Researcher: The binder covers a largely helical face of a reverse transcriptase-like protein from Alphaproteobacteria, along with a neighbouring strand.

Target: MKIFFDGGCQPNPGPMQVAVVMAGSTYVKTDMVVGDNNEAEWSALLYAVGLAAAAGLREAVFVGDSRLVIEQASGRWKCRSPHLKPYLTAFEQAVAAMPVVKLRHVTRSRNLAGIALAAVNETGARRLYSRGSATGRGRGTDPHDEDQRGG

Starting minibinder: DEDDDEDGAGLSPEERRYRRRRRRLFREHVRLVEERRRALERSGASSDEIQSFLGQAGFRFLENPDAYLARLQ

Computed backbone of the complex, before any changes:
Amino acid sequence: MKIFFDGGCQPNPGPMQVAVVMAGSTYVKTDMVVGDNNEAEWSALLYAVGLAAAAGLREAVFVGDSRLVIEQASGRWKCRSPHLKPYLTAFEQAVAAMPVVKLRHVTRSRNLAGIALAAVNETGARRLYSRGSATGRGRGTDPHDEDQRGG
Amino acid sequence: DEDDDEDGAGLSPEERRYRRRRRRLFREHVRLVEERRRALERSGASSDEIQSFLGQAGFRFLENPDAYLARLQ
């Protein structure tokens, strides 16, 4: 199952916001503790893992647009930042008992969680045009199967 | 903060102190969660129970670090 995540903060640093899209549902947390944009992306991934675990999923593909988080979570890049390393360690703990975990990078325009988070920030009116005629959101949605490096 | 493209987005002294505290609490969280995981394994908890605990622990800490750590102890 593909699970989209996105996080950010404005200002940067500032109160973090995170969104997850899983199984057609959107989950948003705002007014979180202060962090930078990278901490917010890591927090969104941890939120996605928590939702997947609560749903009892045995297999998940976590999809995001932060190259840093995707590559560090997959193990392809070292995490050198002392303030981000605890997030990586927490992620490794969080997925340790999940049978199949994959990470996939997508562009910002294809990240459903980023679209959802932007909508929440815009007006607080979350679904003004969810019928799909007024927005650039995907109809037929994410048929995209990006390569993952994973092994 | 080291590989920042934004550099120099200065944090207030209060924000820097808060970040250091959270990093310390986060490291404590990781250690206590591992201890609880091992205890669950010794008690015969199912794979699903362990996955549910582990998968939720990281984000629940981020929601309210002090309250979550108190419940783990």
């Amino acid at each position: 199952m593909k699970i989209f995540f996105d996080g950010g903060c404005q200002p940067n640093p500032g109160p973090m916001q995170v969104a997850v899209v899983m199984a057609g549902s959107t989950y948003v947390k705002t007014d979180m503790v202060v962090g930078d944009n990278n901490e917010a992306e890591w927090s969104a991934l941890l939120y996605a893992v928590g939702l997947a675990a609560a749903a009892g999923l045995r297999e998940a593909v976590f999809v995001g647009d932060s190259r840093l988080v995707i590559e560090q979570a997959s193990g392809r890049w070292k995490c050198r930042s002392p303030h981000l390393k605890p997030y990586l360690t927490a992620f490794e703990q969080a997925v340790a008992a999940m049978p199949v975990v994959k990470l996939r990078h997508v562009t910002r325009s294809r990240n459903l969680a980023g679209i959802a988070l932007a909508a929440v920030n815009e007006t607080g009116a979350r679904r003004l045009y969810s019928r799909g005629s007024a927005t650039g959101r995907g109809r037929g949605t994410d048929p995209h199967d990006e390569d993952q490096r994973g092994g | 903060d080291e590989d920042d493209d934004e550099d120099g987005a200065g944090l207030s002294p209060e924000e820097r102190r808060y970040r250091r505290r959270r990093r310390r609490l986060f490291r404590e969280h990781v250690r206590l969660v591992e201890e609880r995981r091992r205890a669950l394994e010794r008690s015969g908890a199912s794979s699903d129970e362990i996955q549910s605990f582990l998968g939720q622990a990281g984000f629940r800490f981020l929601e309210n670090p002090d309250a979550y750590l108190a419940r783990l102890q």

What are the answers based on?

Modeller: All structures and binding outcomes here are computed, with no laboratory measurement behind them. Each candidate is built on the best design so far and compared with it.

Researcher: The first combines D3Q, R19N, Q56L and L62W. Binder D3 has no steady contact, R19 forms a salt bridge with target D36, Q56 lies against target G50 and A54, and L62 against target S43, L46 and Y87. Is affinity better?

Modeller: No, predicted affinity is far poorer, with no reliable pose. Tryptophan may be too bulky, but no single change can be blamed.

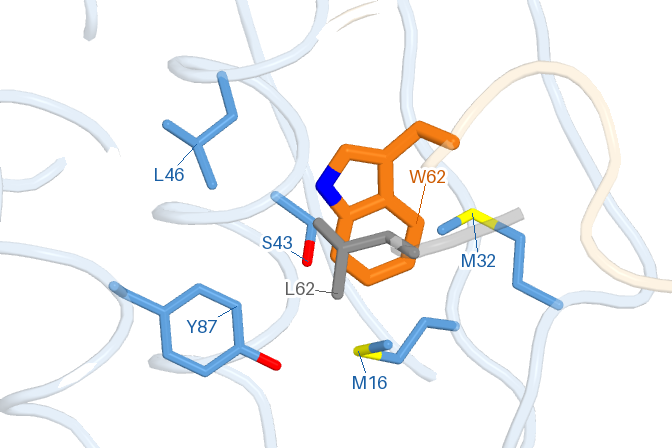
L62W near target S43, L46 and Y87, with the old side chain gray, the new one orange and target residues blue. These views use one predicted model apiece and draw its polar contacts as dashes; the description keeps to bonds found in a majority of the models.

Researcher: Are F26P, F59V and E63N an improvement or a regression? In the first helix, F26 covers target P86, Y87 and A90. In the second, F59 meets target K29 and Y47, and E63 pairs with that lysine.

Modeller: A large predicted regression, leaving the placement uncertain. Proline may disrupt the helix, though the other changes also remove a ring and a charge.

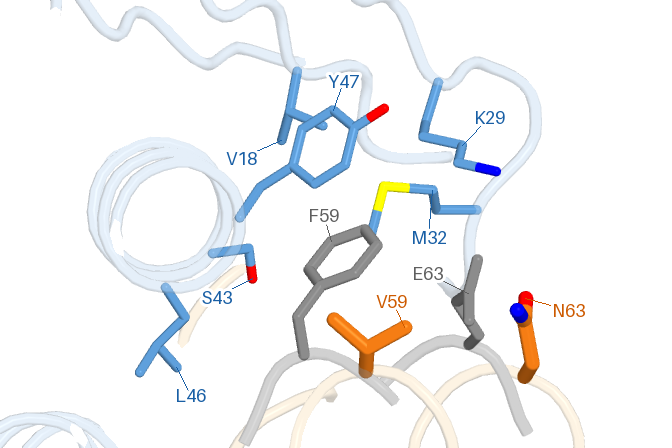
F59V and E63N on the earlier pose, near target K29 and Y47.

Researcher: What does F26M alone do at that same patch?

Modeller: Predicted binding strength increases, and M26 is carried forward. It keeps target P86 and Y87 but leaves A90. A flexible hydrophobic chain may fit here more easily than a rigid ring.

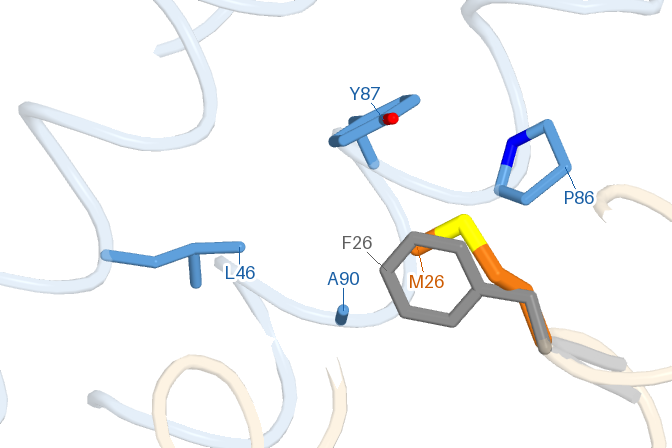
F26M beside target P86, Y87 and A90.

Researcher: Do R22Y, E34Q, L62W and E63I improve affinity? R22 touches target V33, hydrogen-bonds to Y87 and the V34 backbone, and pairs with E39. Binder E34 grazes target Q93, L62 meets target S43 and Y87, and E63 pairs with target K29.

Modeller: No, predicted affinity is much poorer, and no pose is dependable. Lost salt bridges or added bulk could be responsible.

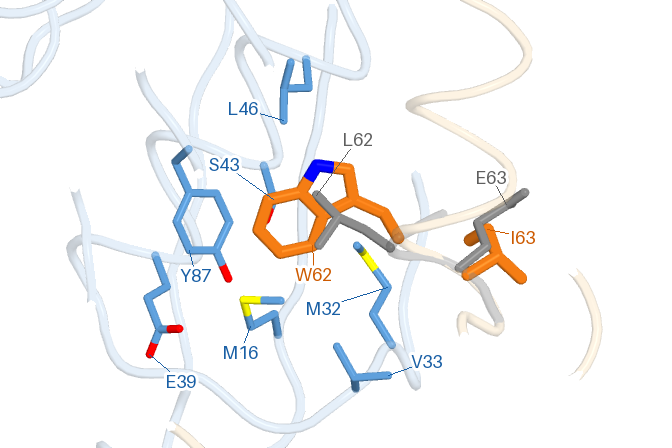
L62W and E63I on the earlier pose, near target M32, S43 and Y87.

Researcher: How do F59Q and L62M compare? F59 now nestles among target V18, K29, M32, L46 and Y47, with L62 still at target S43 and Y87.

Modeller: They give a large predicted regression. The binder shifts, with Q59 reaching only target G50 and M62 touching target S43 and L46. A polar amide probably suits this greasy patch badly, although the changes are not separated.

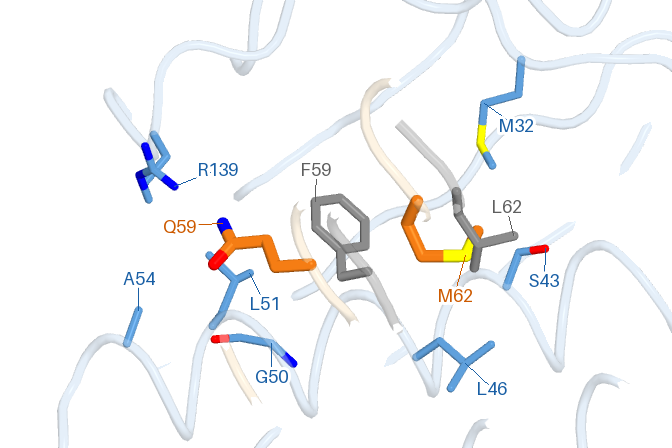
F59Q and L62M near target S43, L46 and G50, with the old binder laid onto the new pose.

Researcher: What is the impact of F59H alone in that cluster?

Modeller: Computed binding strength falls sharply. H59 retains only target Y47, suggesting that a smaller, more polar ring cannot supply the hydrophobic cover needed.

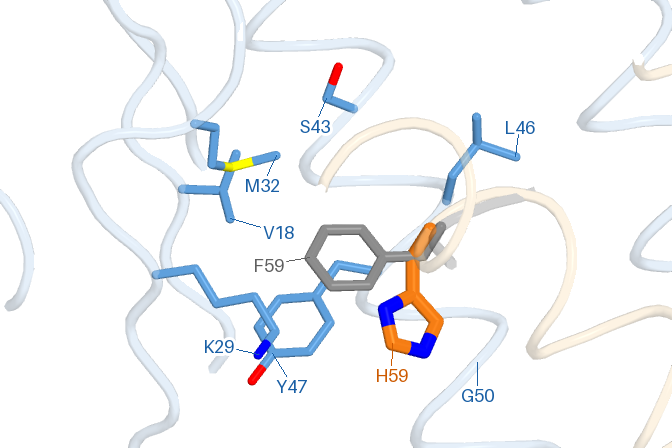
F59H among target V18, K29, M32, L46 and Y47.

Researcher: Does pairing F59I there with S52L raise affinity? Binder S52 only brushes target A53.

Modeller: No, predicted affinity is about equal, so neither is kept. L52 meets target A54, and I59 rests on target Y47, G50 and L51. Position 59 apparently can do without a ring if it stays hydrophobic.

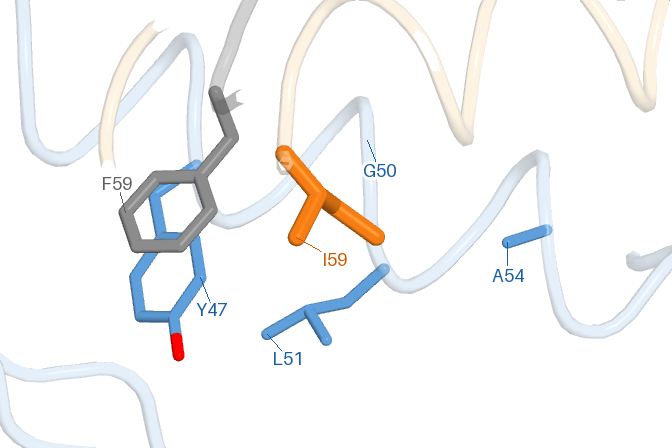
F59I near target Y47, G50 and L51, with the old binder laid onto the new pose.

Researcher: What about D1E, D3Y and F59E? In the binder's opening loop, D1 has no steady partner and D3 grazes target S81. F59 occupies the same cluster.

Modeller: A large regression is predicted. E1 stays free and Y3 skims target R80 and S81. E59 touches target Y47 and forms a salt bridge with K29, which probably cannot repay the lost hydrophobic packing.

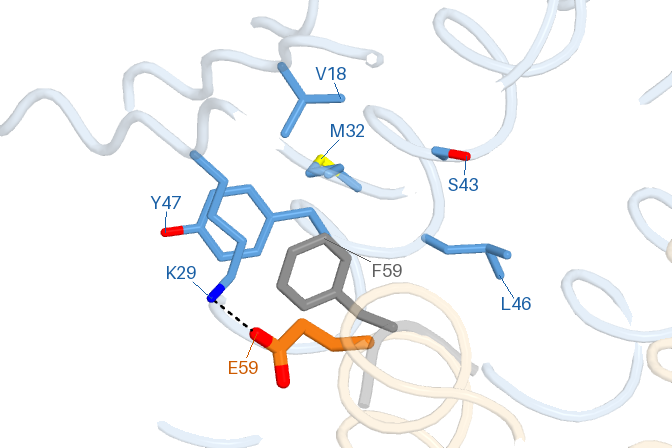
F59E near target K29 and Y47.

Researcher: What do R22F and E28R do? R22 has its polar links to target V34, E39 and Y87 and touches V33, while binder E28 has no steady contact.

Modeller: Predicted binding strengthens, and both are kept. F22 retains only target V33, and R28 has no steady partner. The pose shifts, bringing binder L11 onto target P13 and binder R19 to target E39. That rearrangement may offset the lost polar bonds, but neither change is isolated.

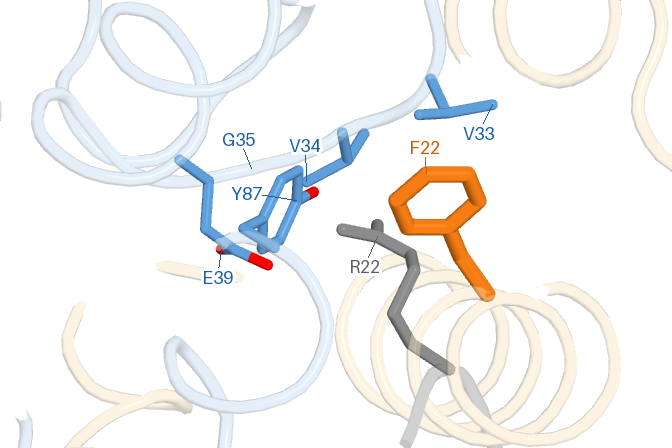
R22F near target V33, V34, E39 and Y87.

Researcher: Does V30P give better affinity? Binder V30 sits on target P86, T89 and A90, and its backbone hydrogen-bonds to Q93.

Modeller: No, predicted affinity is far poorer, without a trustworthy pose. Proline lacks the backbone NH that a helix uses, so it probably distorts this contact segment.

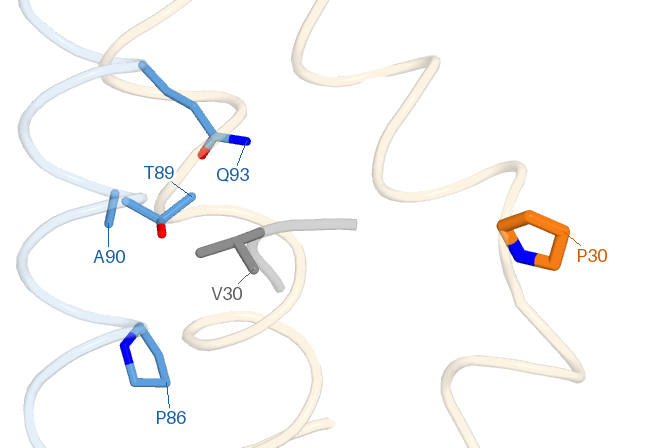
V30P on the earlier pose, near target P86, T89, A90 and Q93.

Researcher: Are A9M, F22Y, Q56N and E63R a gain or a loss? Binder A9 grazes target P13, while F22, Q56 and E63 touch target V33, A54 and Y47 respectively.

Modeller: A heavy predicted loss, with no settled pose. Both candidates containing Y22 fare badly, but their other changes leave its role unclear.

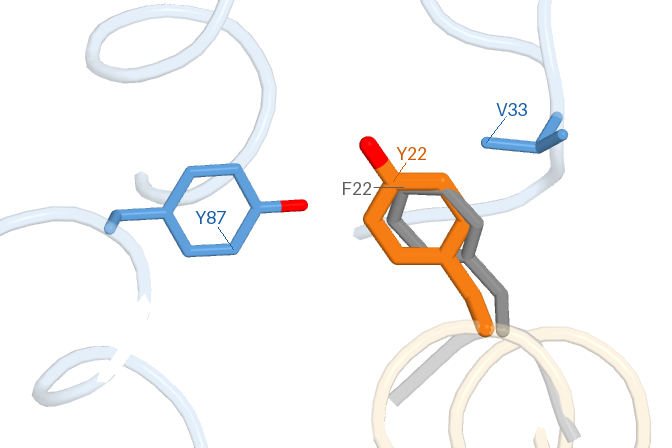
F22Y on the earlier pose, near target V33 and Y87.

Researcher: What happens with E15Q and V30P? Binder E15 has no steady contact, and V30 lies on target P86, T89 and A90.

Modeller: Predicted binding drops steeply and the placement is uncertain. The proline alone does as much, so this says little about Q15.

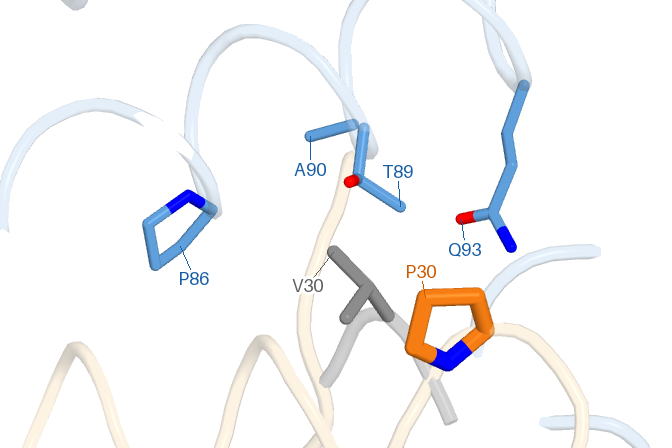
V30P near target P86, T89, A90 and Q93.

Researcher: Does V30P at that site with F59L improve affinity? F59 currently meets target Y47 and G50.

Modeller: No, predicted affinity is again far poorer, with no credible pose. Proline probably masks whatever leucine does.

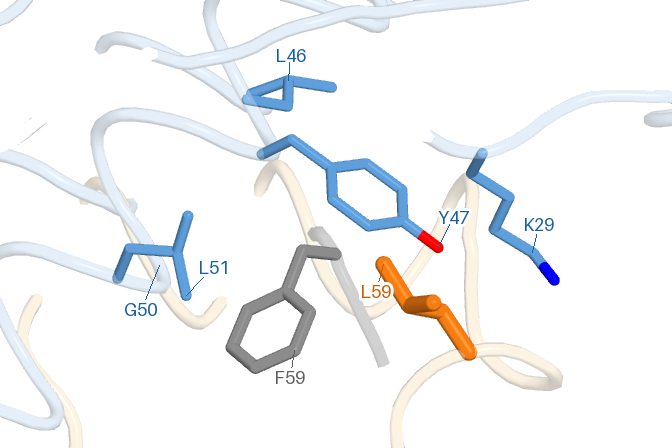
F59L on the earlier pose, near target Y47, G50 and L51.

Researcher: Is Q56L alone an improvement or a regression? Q56 rests against target A54.

Modeller: Neither; it is predicted to perform on par and is not kept. L56 covers target G50 and A54, small nonpolar residues that seem to accept leucine without much reward.

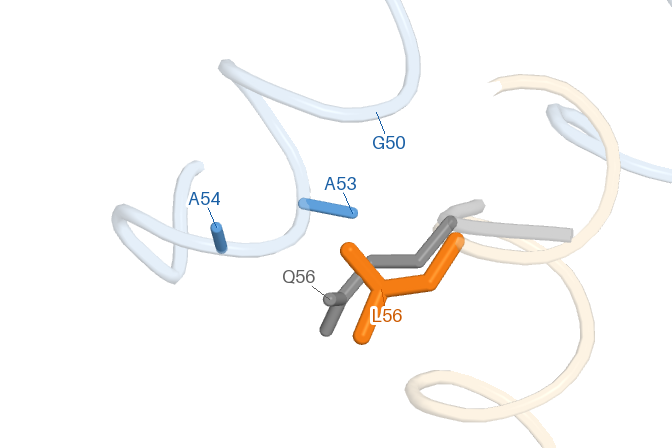
Q56L beside target G50, A53 and A54.

Researcher: What is the impact of E2Q, L11V, R23E and Q51L? Binder E2 touches target Q148, L11 meets target P13 and V34, R23 pairs with target E39 and touches H83, and Q51 meets target A97.

Modeller: Predicted binding decreases and the pose shifts. Binder L51 reaches target A53, R58, A97 and M98, but V11 loses its hold, and Q2 and E23 only graze the target. Reversing a charge near target E39 plausibly contributes, as may shortening the leucine at 11.

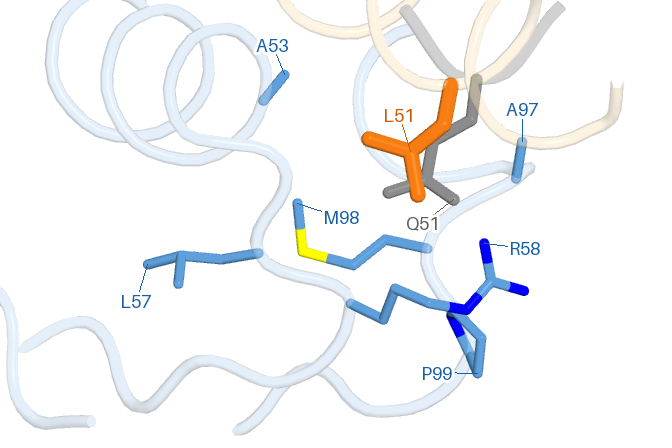
Q51L near target A53, R58, A97 and M98.

Researcher: Do E15Q, Q51A and F59L give better affinity? E15 has no steady partner, Q51 touches target A97, and F59 meets target Y47 and G50.

Modeller: Yes, predicted affinity is better, and all are carried forward. Q15 reaches target V34, A51 only brushes target A97, and L59 covers target Y47, G50 and L51. Leucine plausibly suits this hydrophobic surface, though the credit cannot be divided.

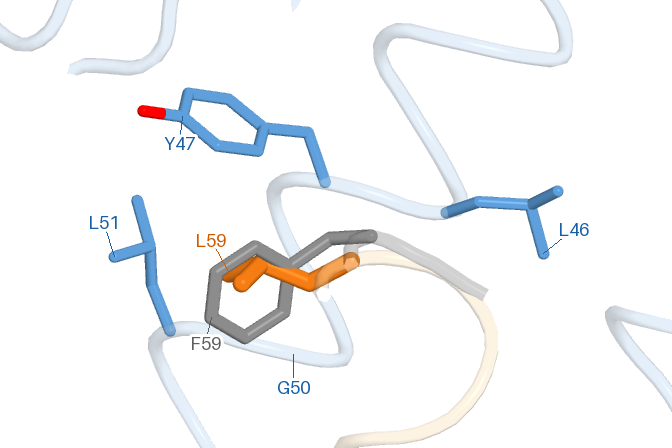
F59L beside target L46, Y47, G50 and L51.

Researcher: How do Y18E, R19Q, H29L and Q56L compare? Binder Y18 has no steady contact, R19 touches target V34, H29 grazes target A90, and Q56 meets target A54.

Modeller: They are a predicted improvement and are kept. E18 lies along target V33 and V34, Q19 stays on V34, L29 has no steady contact, and L56 covers target A53 and A54. Q56L alone was neutral earlier, so the other changes or the new context probably matter.

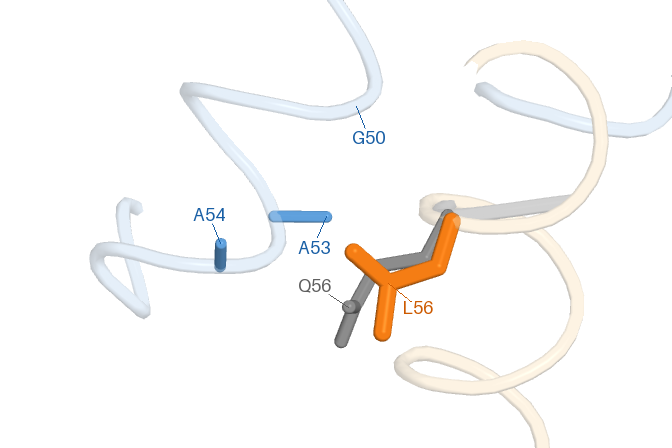
Q56L near target G50, A53 and A54.

Researcher: Which design is best overall, and what does this target want?

Modeller: That last candidate, which has a confident modelled interface and is predicted to bind far better than the start: DEDDDEDGAGLSPEQRREQRRFRRLMRRLVRLVEERRRALERSGASSDEIASFLGLAGLRFLENPDAYLARLQ

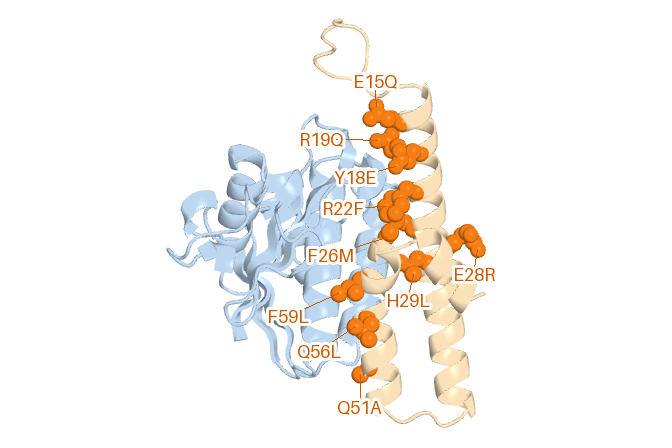
The final complex, with the target pale blue, the binder pale orange and side chains that differ from the start as orange spheres.

The predictions favor an unbroken first helix with hydrophobic side chains: F22 on target V33, flexible M26 on target P86 and Y87, and V30 on target P86, T89 and A90. Binder R23 supplies positive charge for target D36 and E39, while binder L11, Q15, E18 and Q19 gather around target V34.

On the second helix, they favor a sizeable hydrophobic residue at 59, such as leucine against target Y47, G50 and L51, with L62 on target M32, S43 and Y47. Position 56 accepts glutamine or leucine.

They argue most clearly against proline at 30 and polar or charged residues at 59. Tryptophan at 62, tyrosine at 22, glutamate at 23 and proline at 26 also look unfavorable, though each appears only alongside other changes.